Designing a minibinder against YtkD

The target is the putative 8-oxo-dGTP diphosphatase YtkD from Clostridia.

Target sequence: MVKFYDSVDDSLLKFAVIFAMYDGKYIFCKHKQRDTFEIPGGHREENETIDDTAKRELYEETGAVDFEIEPVGVYSVTEKDNFNGAETFGMLYYANIRSFETELHSEIEKIIITDKVPENWTYPTIQPDIFQYVLNYLKKERMI

Starting binder sequence: METTELDLDGITLDEALAIAAAEARRYGRPAQIVVRERDGRPEVELYPDPDAPRPVLIIRLPPR

The two are predicted to dock like this:
Amino acid sequence: MVKFYDSVDDSLLKFAVIFAMYDGKYIFCKHKQRDTFEIPGGHREENETIDDTAKRELYEETGAVDFEIEPVGVYSVTEKDNFNGAETFGMLYYANIRSFETELHSEIEKIIITDKVPENWTYPTIQPDIFQYVLNYLKKERMI
Amino acid sequence: METTELDLDGITLDEALAIAAAEARRYGRPAQIVVRERDGRPEVELYPDPDAPRPVLIIRLPPR
């Protein structure tokens, strides 16, 4: 089950997820080991802020080097009997990318820049909800 | 549909993306741009839609 919040205590934030755009189109990633697409993002590392996580993951998964990025909210996931029903939290970002480095990182097979939301999500019970939430937020704020 | 393949010396990824984006606007539909690597070289591919079996444009970048 996915829930959304304006903010939570920073110590709870374990993931950053970045709704990334280039030239008015959405960006999705395909990892080499999967046949699915996902929104850029990943796990927070030791000694970094959640903002640091977002910038690092955006770079690692898309090659973005010049971009604007800002937080837009928080999501949580509670999985039945996984983690004893514990709620896990991630920070949501919007990024507008202006430039990329030339090479893809070794884990990424390709990135796609598109107007069409994929049907084959890596996390089909989570990422469609996250995507729609951020999209609605951006439209409400007239950011897109 | 024919695939146009360009192998451009000194082109950057950003320049290739700009070319692909400009060409994508001609289709007036949800064109898809793919950035990937093939044979050690980055390339930008333009599909006229996400379900197209082949790109209409491939821009190959120099290896680096």

Every structure and every shift in binding described here comes from computation, not measurement.

What happens when the starting binder receives Asp14Tyr in its first helix and Val34Phe in its second strand? Binding is predicted to weaken sharply. Originally, Asp14 touches target Ser99 and hydrogen-bonds to the backbone of target Phe100, while Val34 rests against target Lys110. The variant cannot be placed reliably, so crowding by the new rings is only a guess. The starting design remains the incumbent, the best so far and the basis for the next variant.

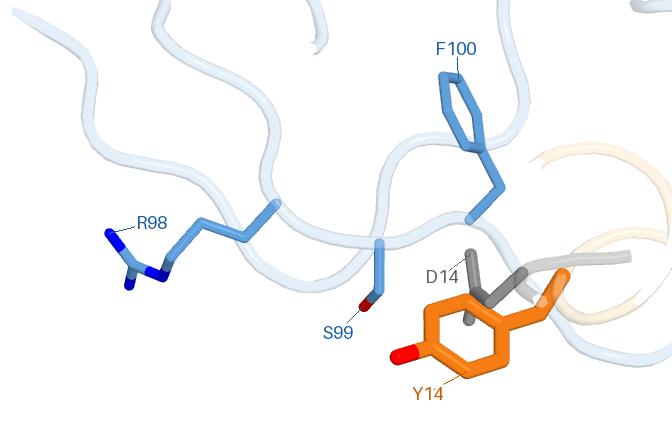
Asp14Tyr is shown with the old side chain in gray, the new one in orange, and target Arg98, Ser99 and Phe100 in blue. Only one of the repeated predictions is pictured each time, with dashes for its possible hydrogen bonds; the text follows the consensus of the predictions, so the two can differ.

How does the binder fare with Ile33Asp in the second strand and Arg64Tyr at its tail? It is expected to be a much weaker binder. Ile33 meets target Ile113 through both packing and a backbone hydrogen bond, whereas Arg64 only grazes target Glu103. The new contacts are uncertain, but a charge beside that hydrophobic isoleucine is a plausible cost.

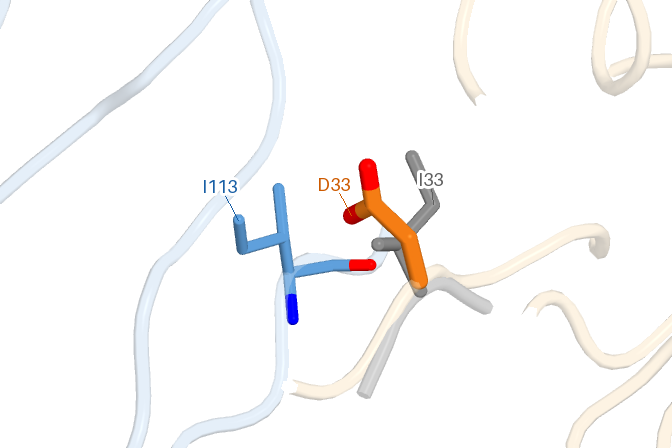
Ile33Asp, overlaid on the earlier design's pose, appears beside target Ile113.

What about two glutamines, Val35Gln in the same strand and Pro50Gln in a loop? The pair is predicted to weaken binding greatly. Val35 pairs its backbone with target Ile111 and lies against it, and Pro50 touches target Lys116. No dependable pose emerges, though polar glutamine may suit Ile111 less well than valine does.

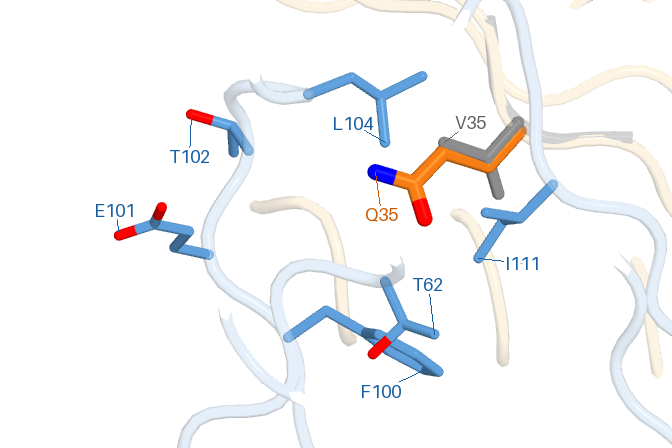
Val35Gln is drawn with target residues including Phe100, Leu104 and Ile111.

What follows from Leu17Phe in the helix and Glu37Asp in the second strand? A far weaker binder is expected. Leu17 nestles against target Tyr22 and Phe100, while Glu37 hardly reaches target Leu104 and Glu109. A rigid ring may fit that aromatic patch poorly, but the variant's placement is too uncertain to tell.

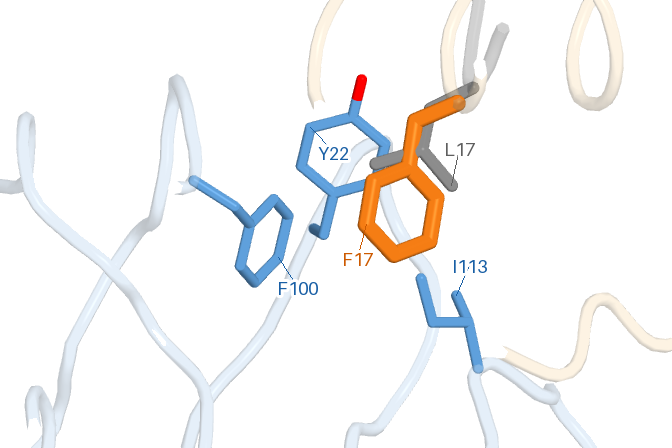
Leu17Phe appears with target Tyr22, Phe100 and Ile113.

Do the loop changes Pro50Glu and Arg64Ser make a difference? Predicted binding is about the same, and the incumbent stays. Glu50 keeps proline's contact with target Lys116 and adds a salt bridge, but binder Asp51 loses its own bridge to that lysine, so one charge pair seems simply to replace another. Ser64 settles against target Glu103, which arginine only brushed.

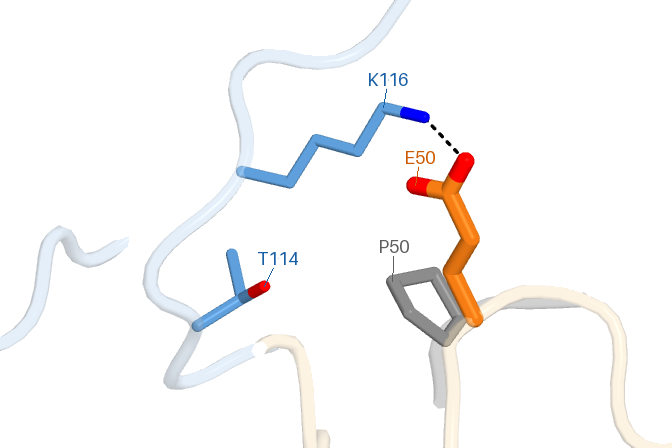
Pro50Glu is shown near target Thr114 and Lys116.

What if Pro42Glu, in the third strand, accompanies Arg64Phe? This is predicted to weaken binding. The incumbent's Pro42 leans on target Thr102, and its Arg64 makes little contact. Without a trustworthy pose for the variant, the loss cannot be traced to either change.

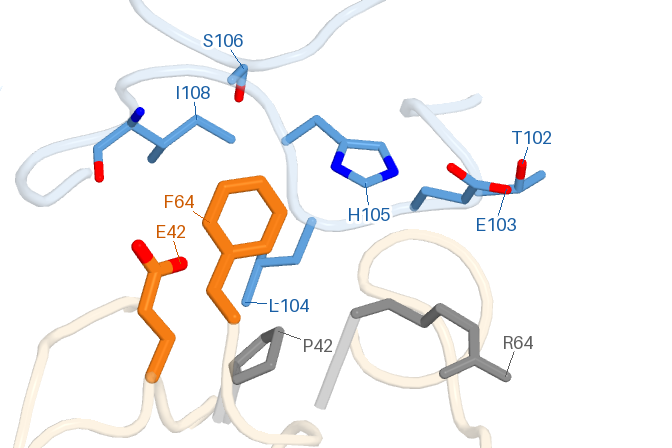
Pro42Glu and Arg64Phe are drawn with target residues including Thr102, Glu103 and Leu104.

How do Leu13Arg, Asp14Arg, Gln32Trp and Ile33Val work together? The variant is expected to bind far more weakly. In the incumbent, the two helix residues cover target Ser99, Phe100 and Thr102, and the two strand residues cover target Ile112, Ile113 and Thr114. Arginine could be a poor substitute for leucine beside Phe100, but several contacts are at stake and the new arrangement is unresolved.

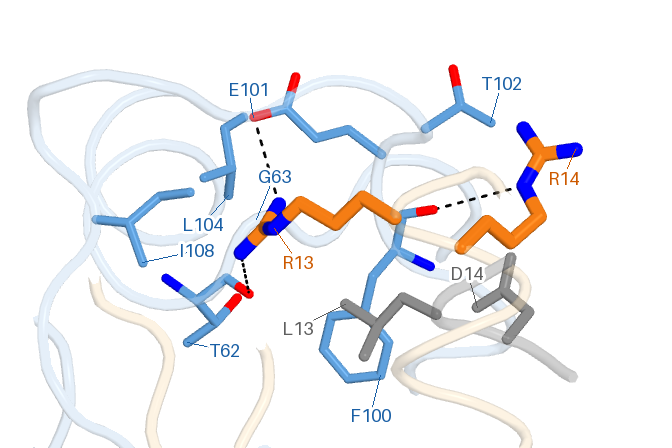
Leu13Arg and Asp14Arg appear with target residues including Phe100, Glu101 and Thr102.

And if Gln32Trp is paired with Pro50Asp instead? Binding is predicted to be essentially unchanged, so neither is kept. Trp32 retains glutamine's contacts with target Ile112 and Thr114, hydrogen-bonds to the latter and reaches target Phe37. Asp50 gains a salt bridge to target Lys116. Losses may offset these gains: binder Asp51 and Arg25 give up their salt bridges, and binder Asp14 its hydrogen bond.

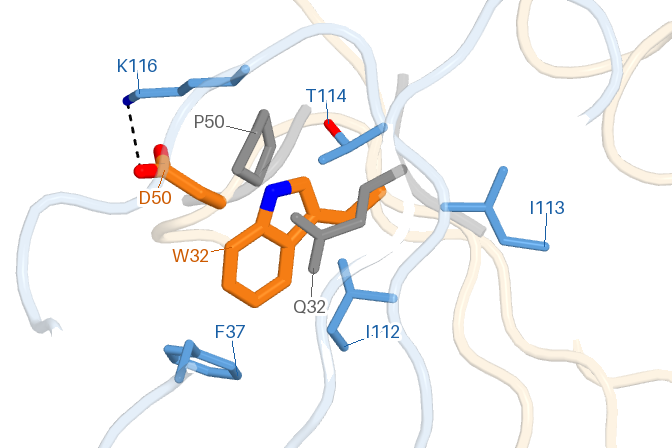
Gln32Trp and Pro50Asp are shown with target residues including Phe37, Ile112, Thr114 and Lys116.

What comes of Leu13Trp, Leu17Val and Arg25Leu along the helix, plus Pro50Val? Together they are predicted to weaken binding. Both original leucines touch target Phe100, Arg25 forms a salt bridge with target Asp23, and Pro50 meets target Lys116. Resizing the leucines may spoil the helix's fit, although there is no reliable pose to confirm it.

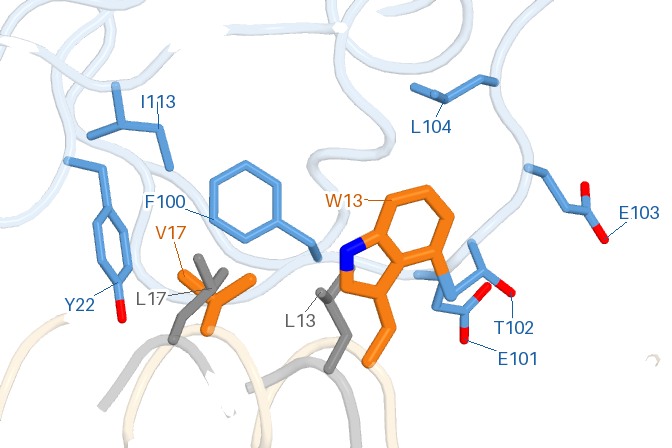
Leu13Trp and Leu17Val are drawn with target residues including Tyr22, Phe100 and Thr102.

Where do Ala21Leu in the helix and Glu37Pro in the second strand lead? They are predicted to strengthen binding, and this variant becomes the incumbent. Ala21 scarcely reaches target Asp23, but leucine extends to target Tyr22, Asp23 and Lys25. Pro37 turns a glancing contact with target Leu104 into a steady one. The added nonpolar packing, from either change or both, probably outweighs the loss of binder Arg25's salt bridge.

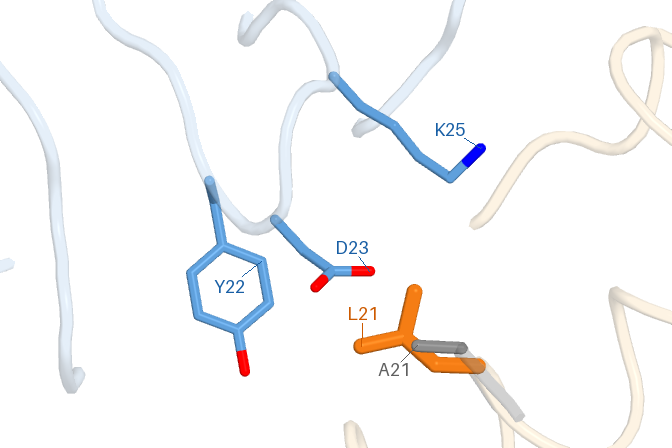
Ala21Leu appears beside target Tyr22, Asp23 and Lys25.

On this new background, what do Leu17His and Val34Leu do? Predicted binding weakens steeply. The changes disturb Leu17's seat on target Tyr22 and Phe100 and Val34's on target Lys110, leaving no credible pose. Variants with phenylalanine, valine and histidine at position 17 have all lost ground, suggesting that leucine's shape matters, though each carries other changes.

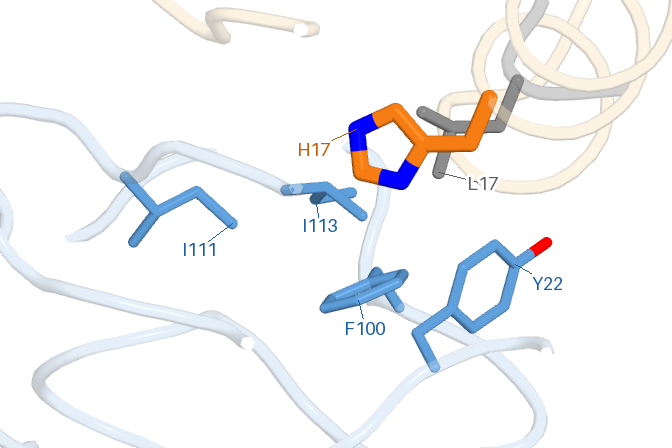
Leu17His is shown with target Tyr22, Phe100, Ile111 and Ile113.

How does the second strand respond to Val34Ala and Arg36Lys? The variant is expected to bind about as well as the incumbent, which stays. Alanine largely gives up valine's contact with target Lys110. Lys36 still touches that residue, shedding both arginine's salt bridge to target Glu109 and its close approach to Lys110's positive charge. The lost attraction and lost repulsion may cancel.

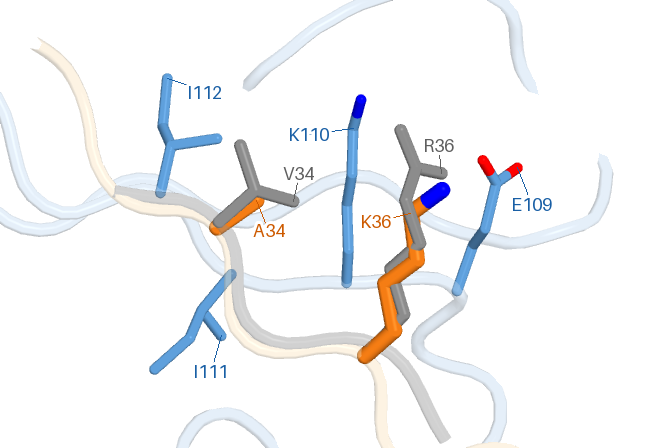
Arg36Lys and Val34Ala are drawn with target Glu109, Lys110, Ile111 and Ile112.

What is the effect of Pro30Asp in a loop with Pro42Leu in the third strand? A much stronger binder is expected, and both changes are carried forward. Pro30 has no lasting target contact, whereas Asp30 forms a salt bridge with target Lys116. Leu42 extends proline's contact with target Thr102 to Glu103 and Leu104. Elsewhere, binder Leu13 gains a backbone hydrogen bond to Thr102 and binder Leu17 reaches target Ile113, although binder Gln32 and Pro37 lose contacts. Charge pairing and broader packing could both contribute.

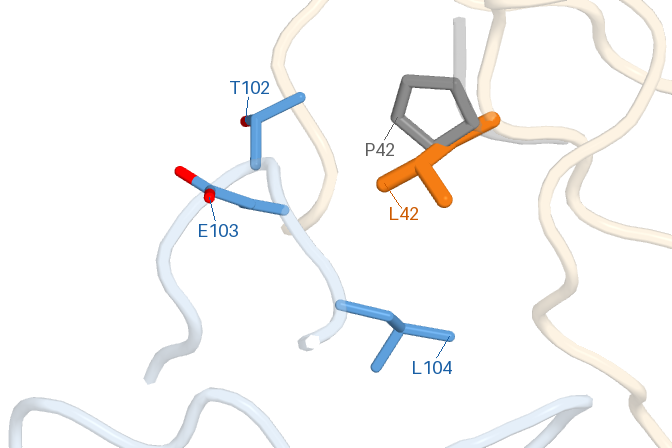
Pro42Leu appears with target Thr102, Glu103 and Leu104.

What happens with Ala31Gln, just before the second strand, and Ile33Tyr within it? Binding is predicted to weaken. Gln31, like alanine, only skims the target. Tyr33 preserves the pairing with target Ile113 and reaches target Lys25, but binder Leu21 loses target Tyr22 and Lys25, and binder Leu17 loses Ile113. The larger ring may be nudging the helix away.

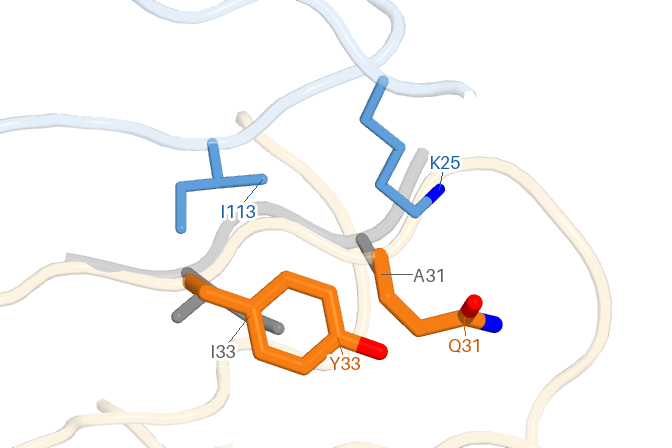
Ile33Tyr and Ala31Gln are shown with target Lys25 and Ile113.

How does a variant with Leu21Ile and Gln32Tyr compare? It is expected to be a far weaker binder. Ile21 still touches target Tyr22, Asp23 and Lys25, and Tyr32 still touches target Ile112. Binder Leu13 loses its backbone hydrogen bond to target Thr102, but the contacts do not readily explain so large a drop.

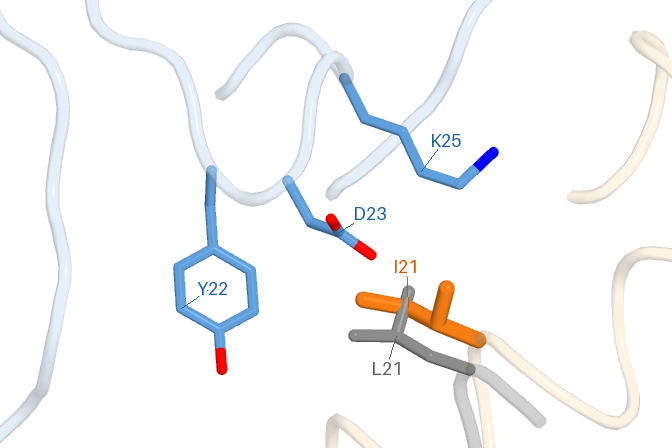
Leu21Ile is drawn beside target Tyr22, Asp23 and Lys25.

What about Leu21Arg with Ile33Val? These changes are predicted to weaken binding severely. Arg21 gains a salt bridge to target Asp23 and a hydrogen bond to target Tyr22, but sacrifices leucine's packing against that tyrosine and target Lys25. Val33 keeps the pairing with target Ile113, while binder Leu17 loses touch with it. The new polar bonds may not repay the lost packing.

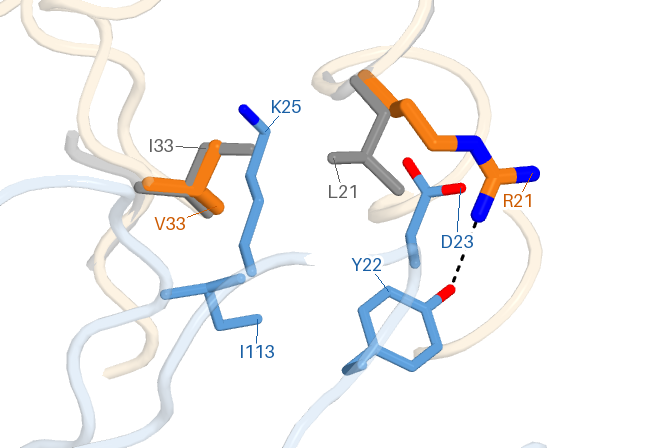
Leu21Arg and Ile33Val appear with target Tyr22, Asp23, Lys25 and Ile113.

What results from combining Gln32Glu, Arg36Gln, Asp49Ser and Ile59Val? The set is predicted to strengthen binding, and all four enter the incumbent. Gln36 stays against target Lys110 without arginine's positive charge, and Glu32 keeps the contact with target Ile112. Binder positions 49, in a loop, and 59, in the fourth strand, have no persistent target contact before or after. Relief of repulsion is a reasonable explanation, though no variant isolates it.

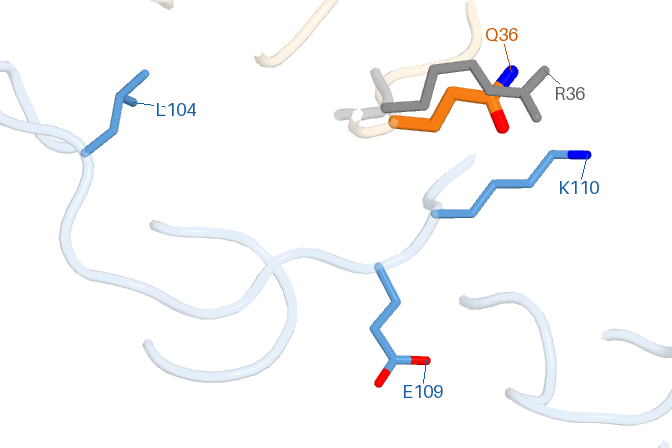
Arg36Gln is shown with target Leu104, Glu109 and Lys110.

Does shortening two strand side chains, through Val35Ala and Gln36Asn, matter? It does: a much weaker binder is expected. Ala35 retains the backbone bond and contact with target Ile111, and Asn36 still meets target Lys110. With the partners unchanged, the cause is unclear, though alanine offers less hydrophobic surface to bury.

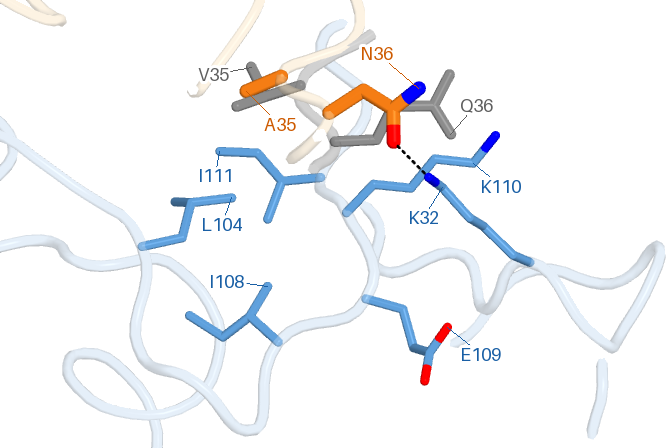
Val35Ala and Gln36Asn are drawn with target residues including Leu104, Lys110 and Ile111.

How does Leu21Arg fare alongside the loop change Arg29Pro? The combination is predicted to weaken binding, so the incumbent stands. Arg21 again bonds to target Tyr22 and Asp23 and loses target Lys25. Pro29 makes a backbone hydrogen bond to Lys25, but the salt bridges from binder Arg29 to target Asp115 and from binder Asp30 to target Lys116 disappear, which may account for part of the decline.

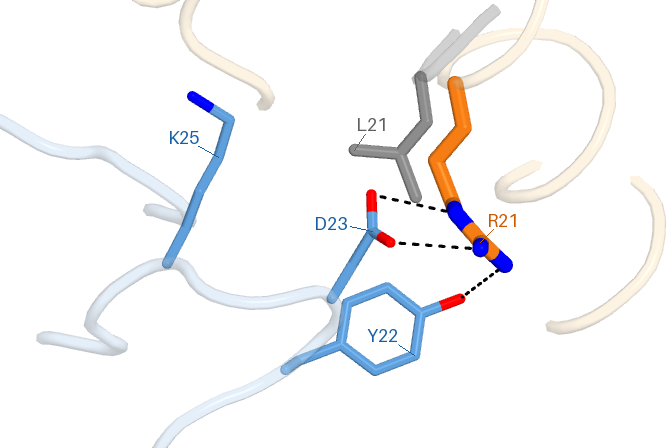
Leu21Arg appears beside target Tyr22, Asp23 and Lys25.

The best design overall carries Ala21Leu, Pro30Asp, Gln32Glu, Arg36Gln, Glu37Pro, Pro42Leu, Asp49Ser and Ile59Val. It is expected to be a far stronger binder than the starting design, and its interface is modelled with confidence.

Final binder sequence: METTELDLDGITLDEALAIALAEARRYGRDAEIVVQPRDGRLEVELYPSPDAPRPVLIVRLPPR

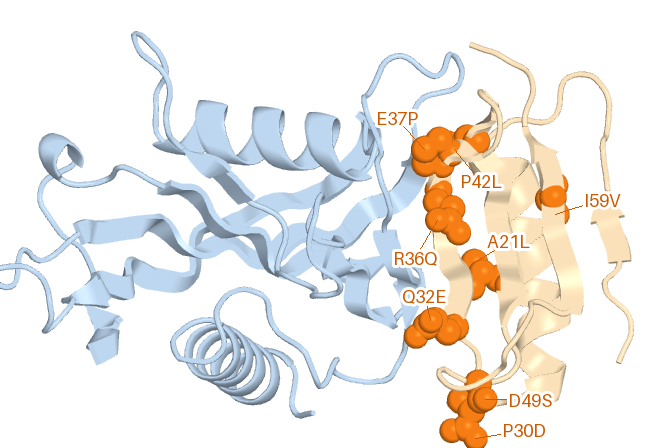
The final complex shows the target in pale blue and the binder in pale orange, with side chains that differ from the start as orange spheres.

Against this target, the predictions favor a binder strand that pairs its backbone with target Ile111 and Ile113 and covers them with branched hydrophobic side chains, Val35 and Ile33. On the binder's helix, they favor leucines at 13, 17 and 21 over the patch around target Phe100 and Tyr22, with Asp14 bonding to Phe100's backbone. Binder Leu42 adds hydrophobic cover, lying against target Leu104 and Ile108 in the final model. Around this core, the favored design matches charges: binder Arg29 faces target Asp115, binder Asp30 faces target Lys116, and the binder's neutral Gln36 sits beside target Lys110.

Because the changes come in groups, these individual preferences remain inferences. The predictions argue against putting polar or charged side chains in the hydrophobic core, adding aromatic bulk at binder positions 17 or 33, or shrinking position 35. They also give little reason to pursue a new salt bridge that displaces an existing one or comes at the price of good packing.